The target was a carrier domain-containing protein from Eubacteriales, with the sequence: MKDTSKIVLDIISNIVLKKKRKLVKPEAKLREDLGLDSIKMIAISAMLIESGIDVNSTDNNVDLSRIETIQDVIDIADEIVNKGK

The starting design was a 76-residue minibinder: SAAAAKAALLEMIQRRIDEIESEGSSEPRREAAQRFREFYDFVEPRNFSEKTLLVAMEMMRKEFPAAMDRLRAADQ

Modelled complex:
């Protein structure tokens, strides 16, 4: 069973610093807890798009300024996956 | 092609690093160059599709002017 949460968590776990991987949980704050900057957010977006979750599609109208936690990313990914059905 | 798009993105990142370093070697500039270099090292070994690489290039194009503005403000 594919799980959007697992896809997002795996992607973010591969991008954060090795010492911060224990903090990768849905409630973790991307900037404050994980230390992710705007360039690392580009990396996350690229991996999501490559996984088939097109966060930059004009049809999805994603507002990146409202993204604070990993759960926010999961919610966006879920919406994209459900819309493609 | 994906190979051409990858080469273009890597070249874009390297040009940004060169621009940052050409204006000085302050600690904020070294940190900014390091963040872009980390992205270069992230992209280089991966086989991203052309679509993904083009999107990443557009996102990088927006990020660099903001980064330069922050560095120039820090110099003031």
């Amino acid at each position: 069973m594919k799980d959007t949460s697992k896809i997002v968590l795996d992607i973010i776990s591969n991008i954060v610093l090795k010492k911060k991987r224990k903090l990768v949980k849905p409630e973790a704050k991307l900037r404050e807890d994980l230390g992710l900057d705007s360039i690392k957010m580009i990396a996350i977006s690229a991996m999501l798009i490559e996984s088939g979750i097109d966060v930059n599609s004009t049809d999805n109208n994603v507002d990146l300024s409202r993204i604070e936690t990993i759960q926010d990313v999961i919610d966006i990914a879920d919406e994209i996956v459900n819309k493609g059905k | 092609s994906a190979a051409a798009a990858k080469a273009a993105l890597l070249e874009m990142i390297q040009r940004r690093i060169d621009e940052i370093e050409s204006e000085g070697s302050s600690e904020p500039r070294r940190e900014a160059a390091q963040r872009f270099r980390e992205f270069y090292d992230f992209v280089e070994p991966r086989n991203f599709s052309e679509k993904t690489l083009l999107v990443a290039m557009e996102m990088m194009r927006k990020e660099f002017p903001a980064a330069m503005d922050r560095l120039r403000a820090a110099d003031q």

The site centred on a helical stretch of the target, with hydrophobic Ile39, Ile42, Ala43, Ala46, Met47 and Ile49 among polar Ser38, Lys40, Ser45 and Glu50, flanked by the loop residues Asp37, Asp54 and Asn56. The binder met it with its second and third helices and the loop between them. All structures and outcomes were computed, and none was checked by experiment. Every substitution was made in the template, the best binder so far.

The first trial, F36L+S49Y, replaced a phenylalanine resting on target Ile39 and a loop serine that hydrogen-bonded to target Glu50, partly through its backbone. The modelled interface deteriorated sharply, and the binder could not be placed reliably. Tyrosine may have been too bulky to preserve the loop's bonds, although the leucine could also have been responsible.

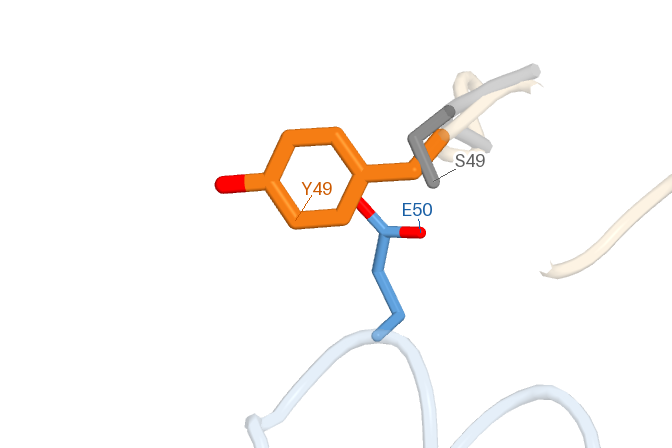
S49Y near target Glu50, with the variant laid onto the earlier pose (old side chain gray, new one orange, target residues blue). Each close-up shows one of several predicted models, with close polar atoms joined by dashes; the text goes by what most predictions agree on, which may be fewer bonds.

F36W alone enlarged the ring lying against target Ile39. Predicted binding was about the same. Tryptophan kept that contact, while binder Met60 lost its packing with target Ile42 and binder Arg35 no longer lay near target Lys40. The position apparently had room for a larger ring but gained little from it.

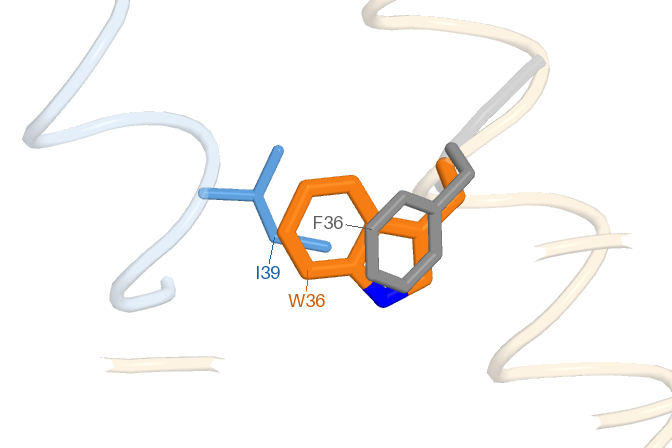
F36W beside target Ile39.

R35M removed a positive charge that sat close to another, on target Lys40. The variant finished level with the template in the prediction. Methionine settled against target Asp37 and Ile39, and the lack of benefit suggested that repulsion between the two flexible side chains had cost little.

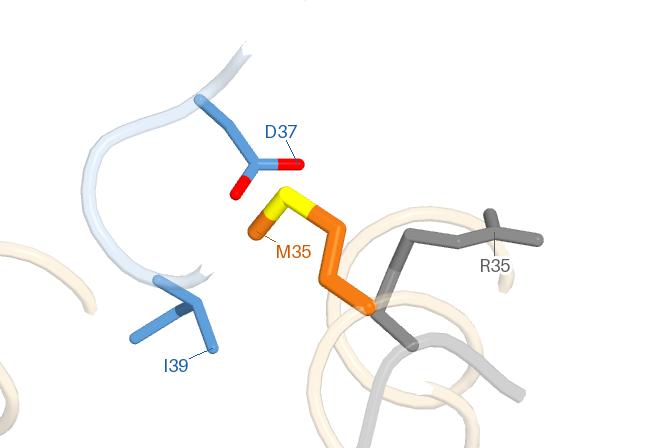
R35M with target Asp37 and Ile39.

E38W+T52M altered a glutamate salt-bridged to target Lys40 and a threonine that touched target Ala46 and hydrogen-bonded to Glu50. The modelled interface neither improved nor deteriorated. Tryptophan spread over target Ile15, Ile39, Lys40 and Ala43, and methionine over Ala46, Ile49 and Glu50. Binder Arg35 shifted from target Lys40 to Asp37, and binder Met60 lost its packing. The new nonpolar contacts may have roughly repaid the lost polar bonds.

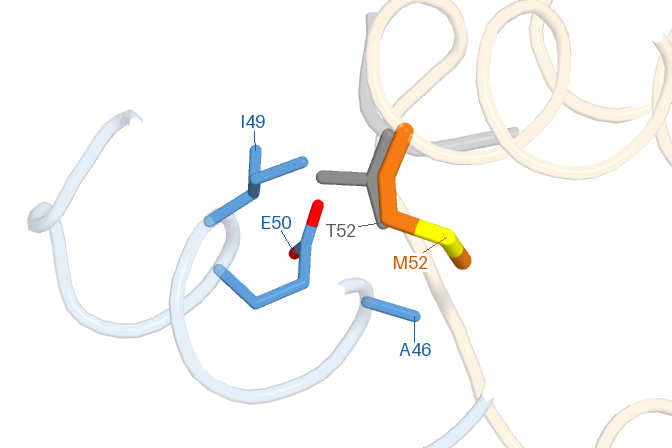
T52M among target Ala46, Ile49 and Glu50.

E38D+F39Q shortened the acidic partner of target Lys40 and replaced the ring covering target Ile39, Ile42 and Ala43. The pair was predicted to impair binding severely, leaving no dependable pose. Since the preceding trial had dispensed with the salt bridge, a polar amide on this hydrophobic patch was the likelier cause, though it was not tested alone.

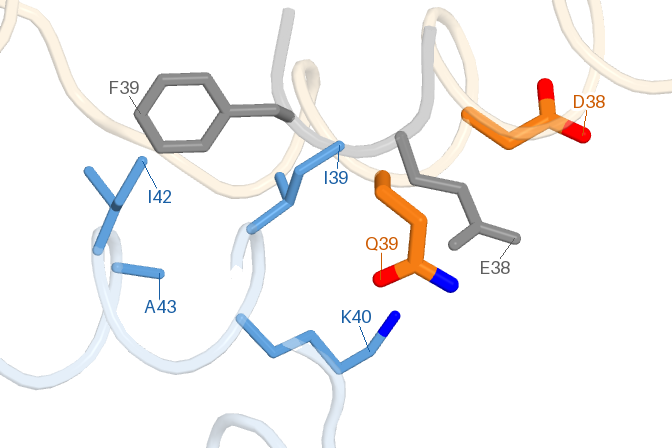
E38D+F39Q laid onto the earlier pose, near target Ile39, Lys40, Ile42 and Ala43.

F48Y added a hydroxyl to the loop phenylalanine lying against target Ala46, Met47 and Glu50. This variant came out far behind in the prediction, with its placement uncertain. Such a response to one added oxygen suggested a close fit, with no space or hydrogen-bond partner for the hydroxyl.

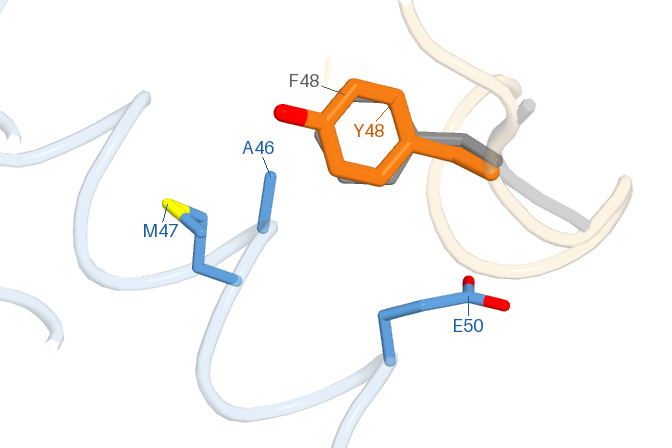
F48Y laid onto the earlier pose, with target Ala46, Met47 and Glu50.

In A56F+M59L, the original alanine only grazed target Ile42, while the methionine lay across Ile42 and Ser45. Much weaker binding was predicted, and no credible arrangement emerged. The ring may have crowded the opposing helices, or branched leucine may have fitted less well than flexible methionine.

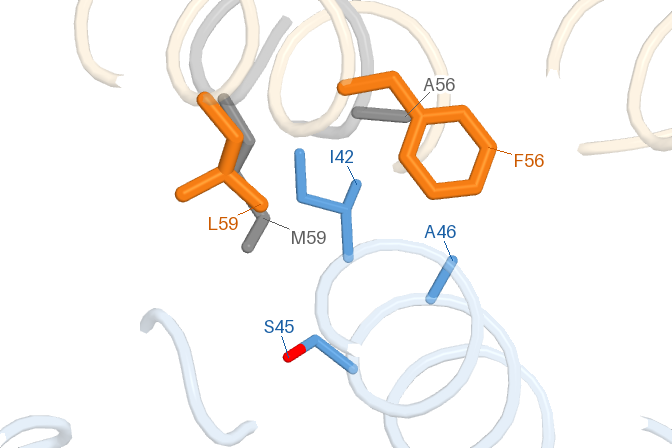
A56F+M59L near target Ile42, Ser45 and Ala46.

M60F placed a ring where methionine had touched target Ile42. The prediction hardly moved. Phenylalanine reached both Ile39 and Ile42 of the target, and binder Arg35 left target Lys40 for a salt bridge with Asp37. Either hydrophobic side chain appeared adequate here.

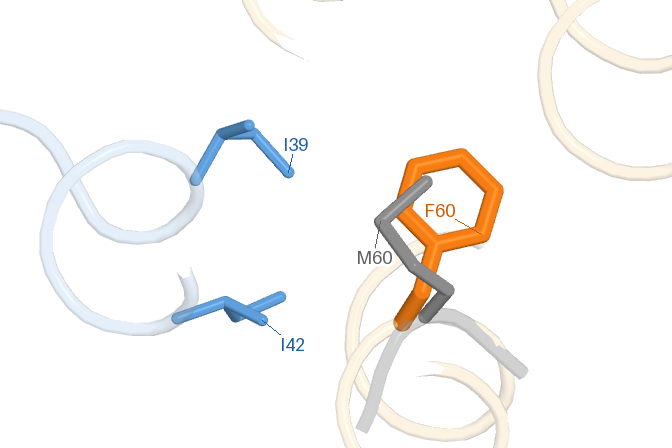
M60F against target Ile39 and Ile42.

A56S gave a hydroxyl to the alanine at the edge of target Ile42. The modelled interface held steady. Serine brushed target Ile42 and Ala46, and was presumably small enough to leave the helices undisturbed.

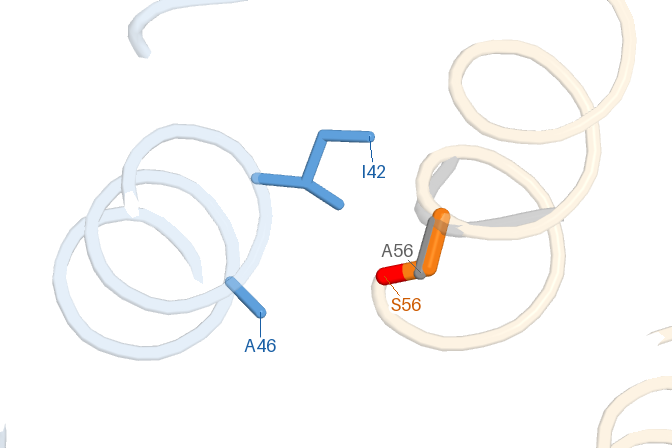
A56S near target Ile42 and Ala46.

R35P again replaced the arginine near target Lys40, and predicted binding was essentially unchanged. Proline contacted target Asp37 and Ile39, while binder Glu63 reached Ile39 and binder Glu38 came near the like charge of Asp37. Tolerance of both methionine and helix-straining proline suggested that little depended on this side chain.

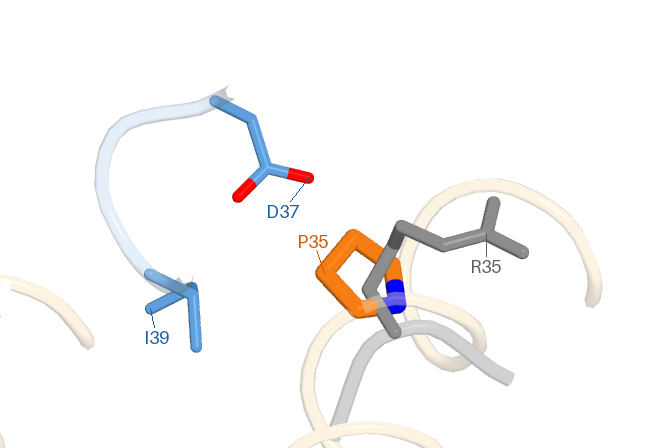
R35P with target Asp37 and Ile39.

A56N put an amide in place of the alanine skimming target Ile42. It was predicted to bind far more weakly, and its pose was unresolved. Together with the tolerated serine and the poor phenylalanine-containing pair, this pointed to a size limit, perhaps compounded by burial of the amide.

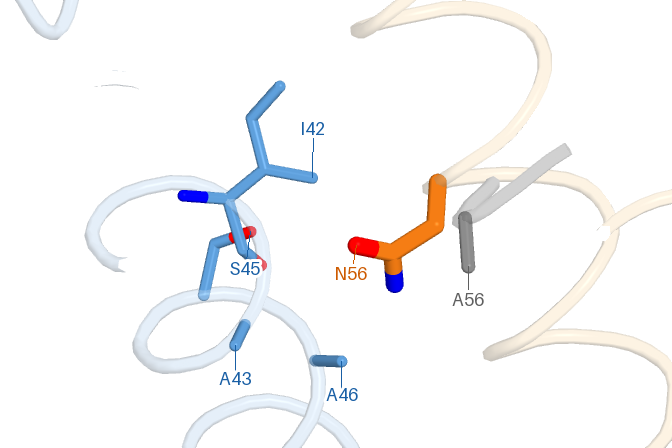
A56N amid target Ile42, Ala43, Ser45 and Ala46.

F39Y+K51V changed the ring over target Ile39, Ile42 and Ala43, along with the lysine salt-bridged to target Asp54. The modelled interface deteriorated greatly, with no trustworthy placement. A hydroxyl on the hydrophobic patch was a plausible cause, but the lost salt bridge or valine's low helix propensity could have contributed.

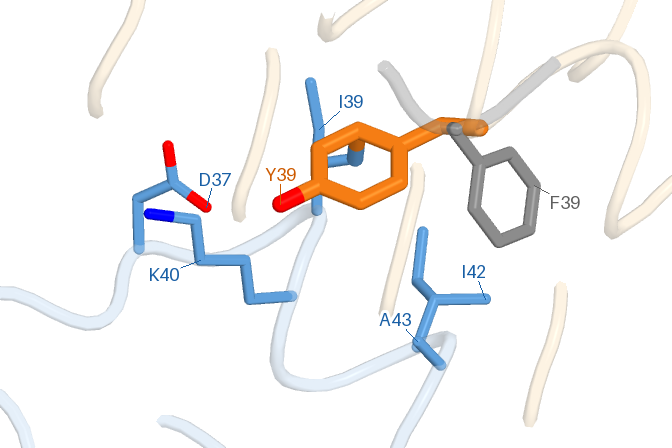
F39Y with target Asp37, Ile39, Lys40, Ile42 and Ala43.

V55A+R61Q trimmed a valine that touched target Ile49 and Asn56 and replaced an arginine with no lasting contact. The pair was predicted to improve binding and became the template. Alanine retained only the contact with target Asn56, to which binder Glu58 now formed a hydrogen bond, while glutamine made no persistent contact. The smaller, helix-favoring alanine may have let the third helix settle against the target loop, but neither substitution could be credited separately.

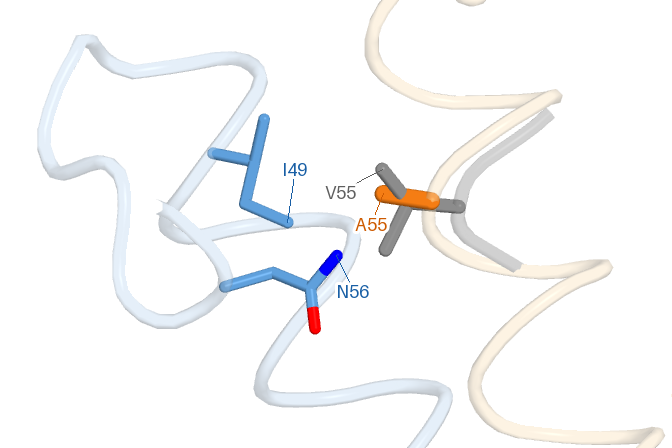
V55A beside target Ile49 and Asn56.

M60D introduced a charge where methionine, in the new template, lightly touched target Ile39 and Ile42. The variant fell far behind in the prediction. Aspartate only grazed Ile42, and binder Glu63 lost both its hydrogen bond to target Ser38 and its contact with Ile42. A new salt bridge from binder Arg35 to target Asp37 did not compensate. A carboxylate was probably costly beside isoleucines that had accepted methionine or phenylalanine.

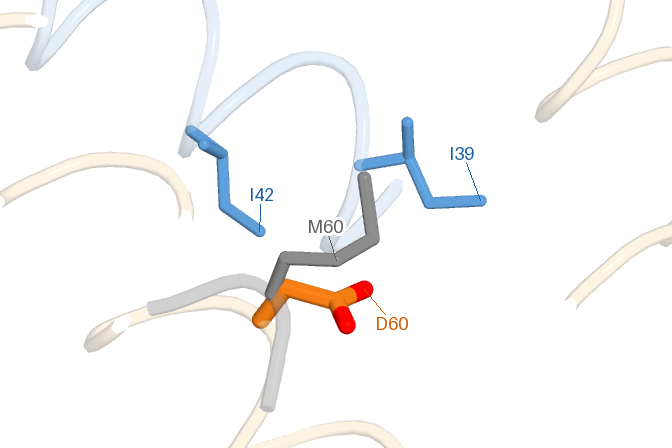
M60D near target Ile39 and Ile42.

T52I replaced the threonine that lay against target Ala46 and Glu50 and hydrogen-bonded to the latter. Binding was predicted to be greatly impaired. The binder adopted a different pose, with isoleucine against target Ile42, Val55 and Asn56. Loss of the hydroxyl seemed an incomplete explanation, because methionine had been tolerated alongside E38W in the earlier template. Isoleucine, bulkier than threonine and stiffer than methionine, may not have fitted the original site.

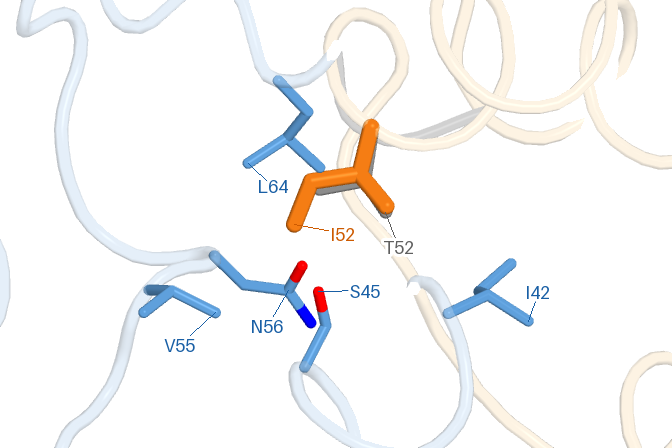
T52I, with the old binder laid onto the new pose, near target Ile42, Ser45, Val55, Asn56 and Leu64.

R16M changed a first-helix arginine that had no regular contact with the target. It came out ahead in the prediction and was carried into the template. Methionine also stayed off the interface, but binder Phe42, already against target Ala43 and Met47, gained contact with Ile15. The effect was presumably indirect, perhaps through the packing of the binder's own helices; the contacts did not establish its cause.

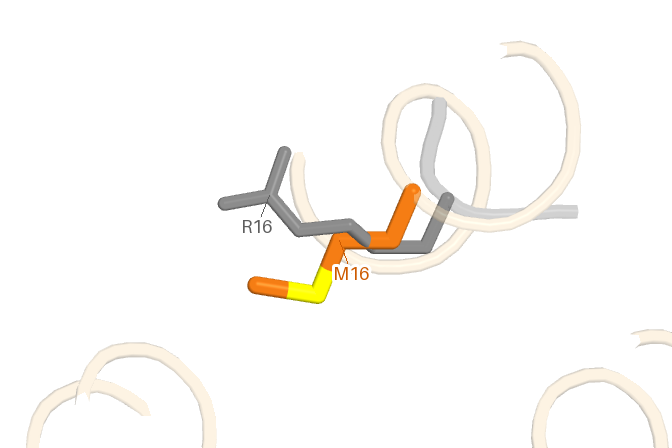
R16M, with no target residue close enough to be drawn.

K51Y exchanged the lysine salt-bridged to target Asp54 for an aromatic residue. The modelled interface was comparable, so the template was kept. Tyrosine lay against target Ile49 and Asp54 and hydrogen-bonded to the aspartate, while binder Thr52 also reached Ile49. These contacts apparently stood in for the salt bridge.

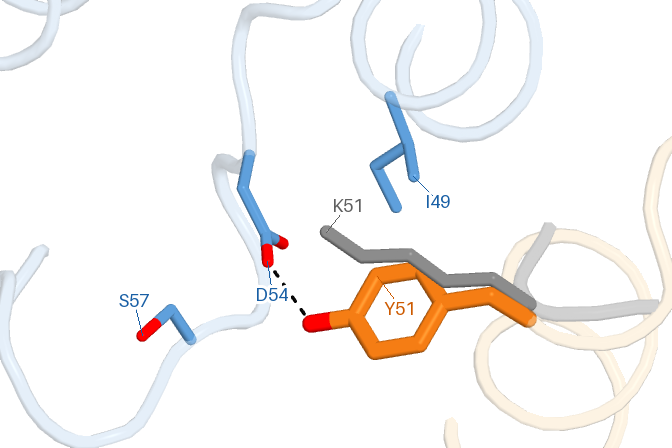
K51Y with target Ile49, Asp54 and Ser57.

The best design overall carried R16M+V55A+R61Q and was predicted, with a confidently modelled interface, to bind much more tightly than the start: SAAAAKAALLEMIQRMIDEIESEGSSEPRREAAQRFREFYDFVEPRNFSEKTLLAAMEMMQKEFPAAMDRLRAADQ

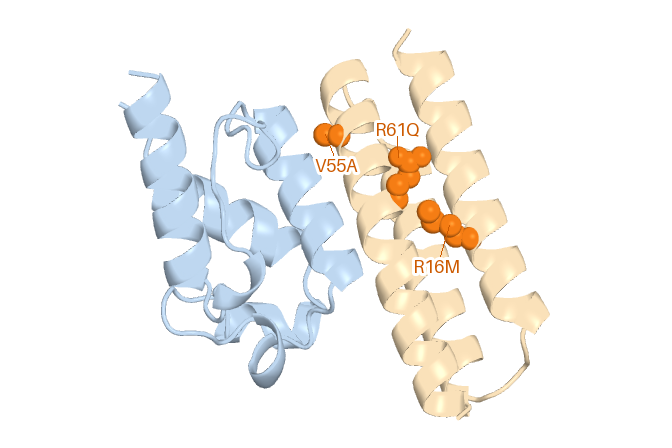
The final complex, with the target pale blue, the binder pale orange and side chains differing from the start as orange spheres.

The predictions favored close hydrophobic coverage of the target helix. Binder Phe36, Phe39, Met59 and Met60 covered the patch around target Ile39 and Ile42, while binder Phe42 and Phe48 covered the surface around target Met47. Binder positions 36 and 60 accepted larger aromatic residues without gain. Tyrosine at 48 and aspartate at 60 were strongly disfavored, as were both pairs that made position 39 more polar. Position 56 needed to stay as small as alanine or serine, and position 52 accommodated threonine but not isoleucine.

Around this core, the favored design linked binder Ser49 and Thr52 to target Glu50, binder Glu58 to target Asn56, and binder Glu63 to target Ser38. The salt bridges from binder positions 38 and 51 appeared replaceable when other contacts took over, and position 35 was permissive. Added contacts did not by themselves improve the prediction. The gains came from alanine at binder position 55 together with glutamine at 61, and from methionine at 16, all of which left the aromatic core intact.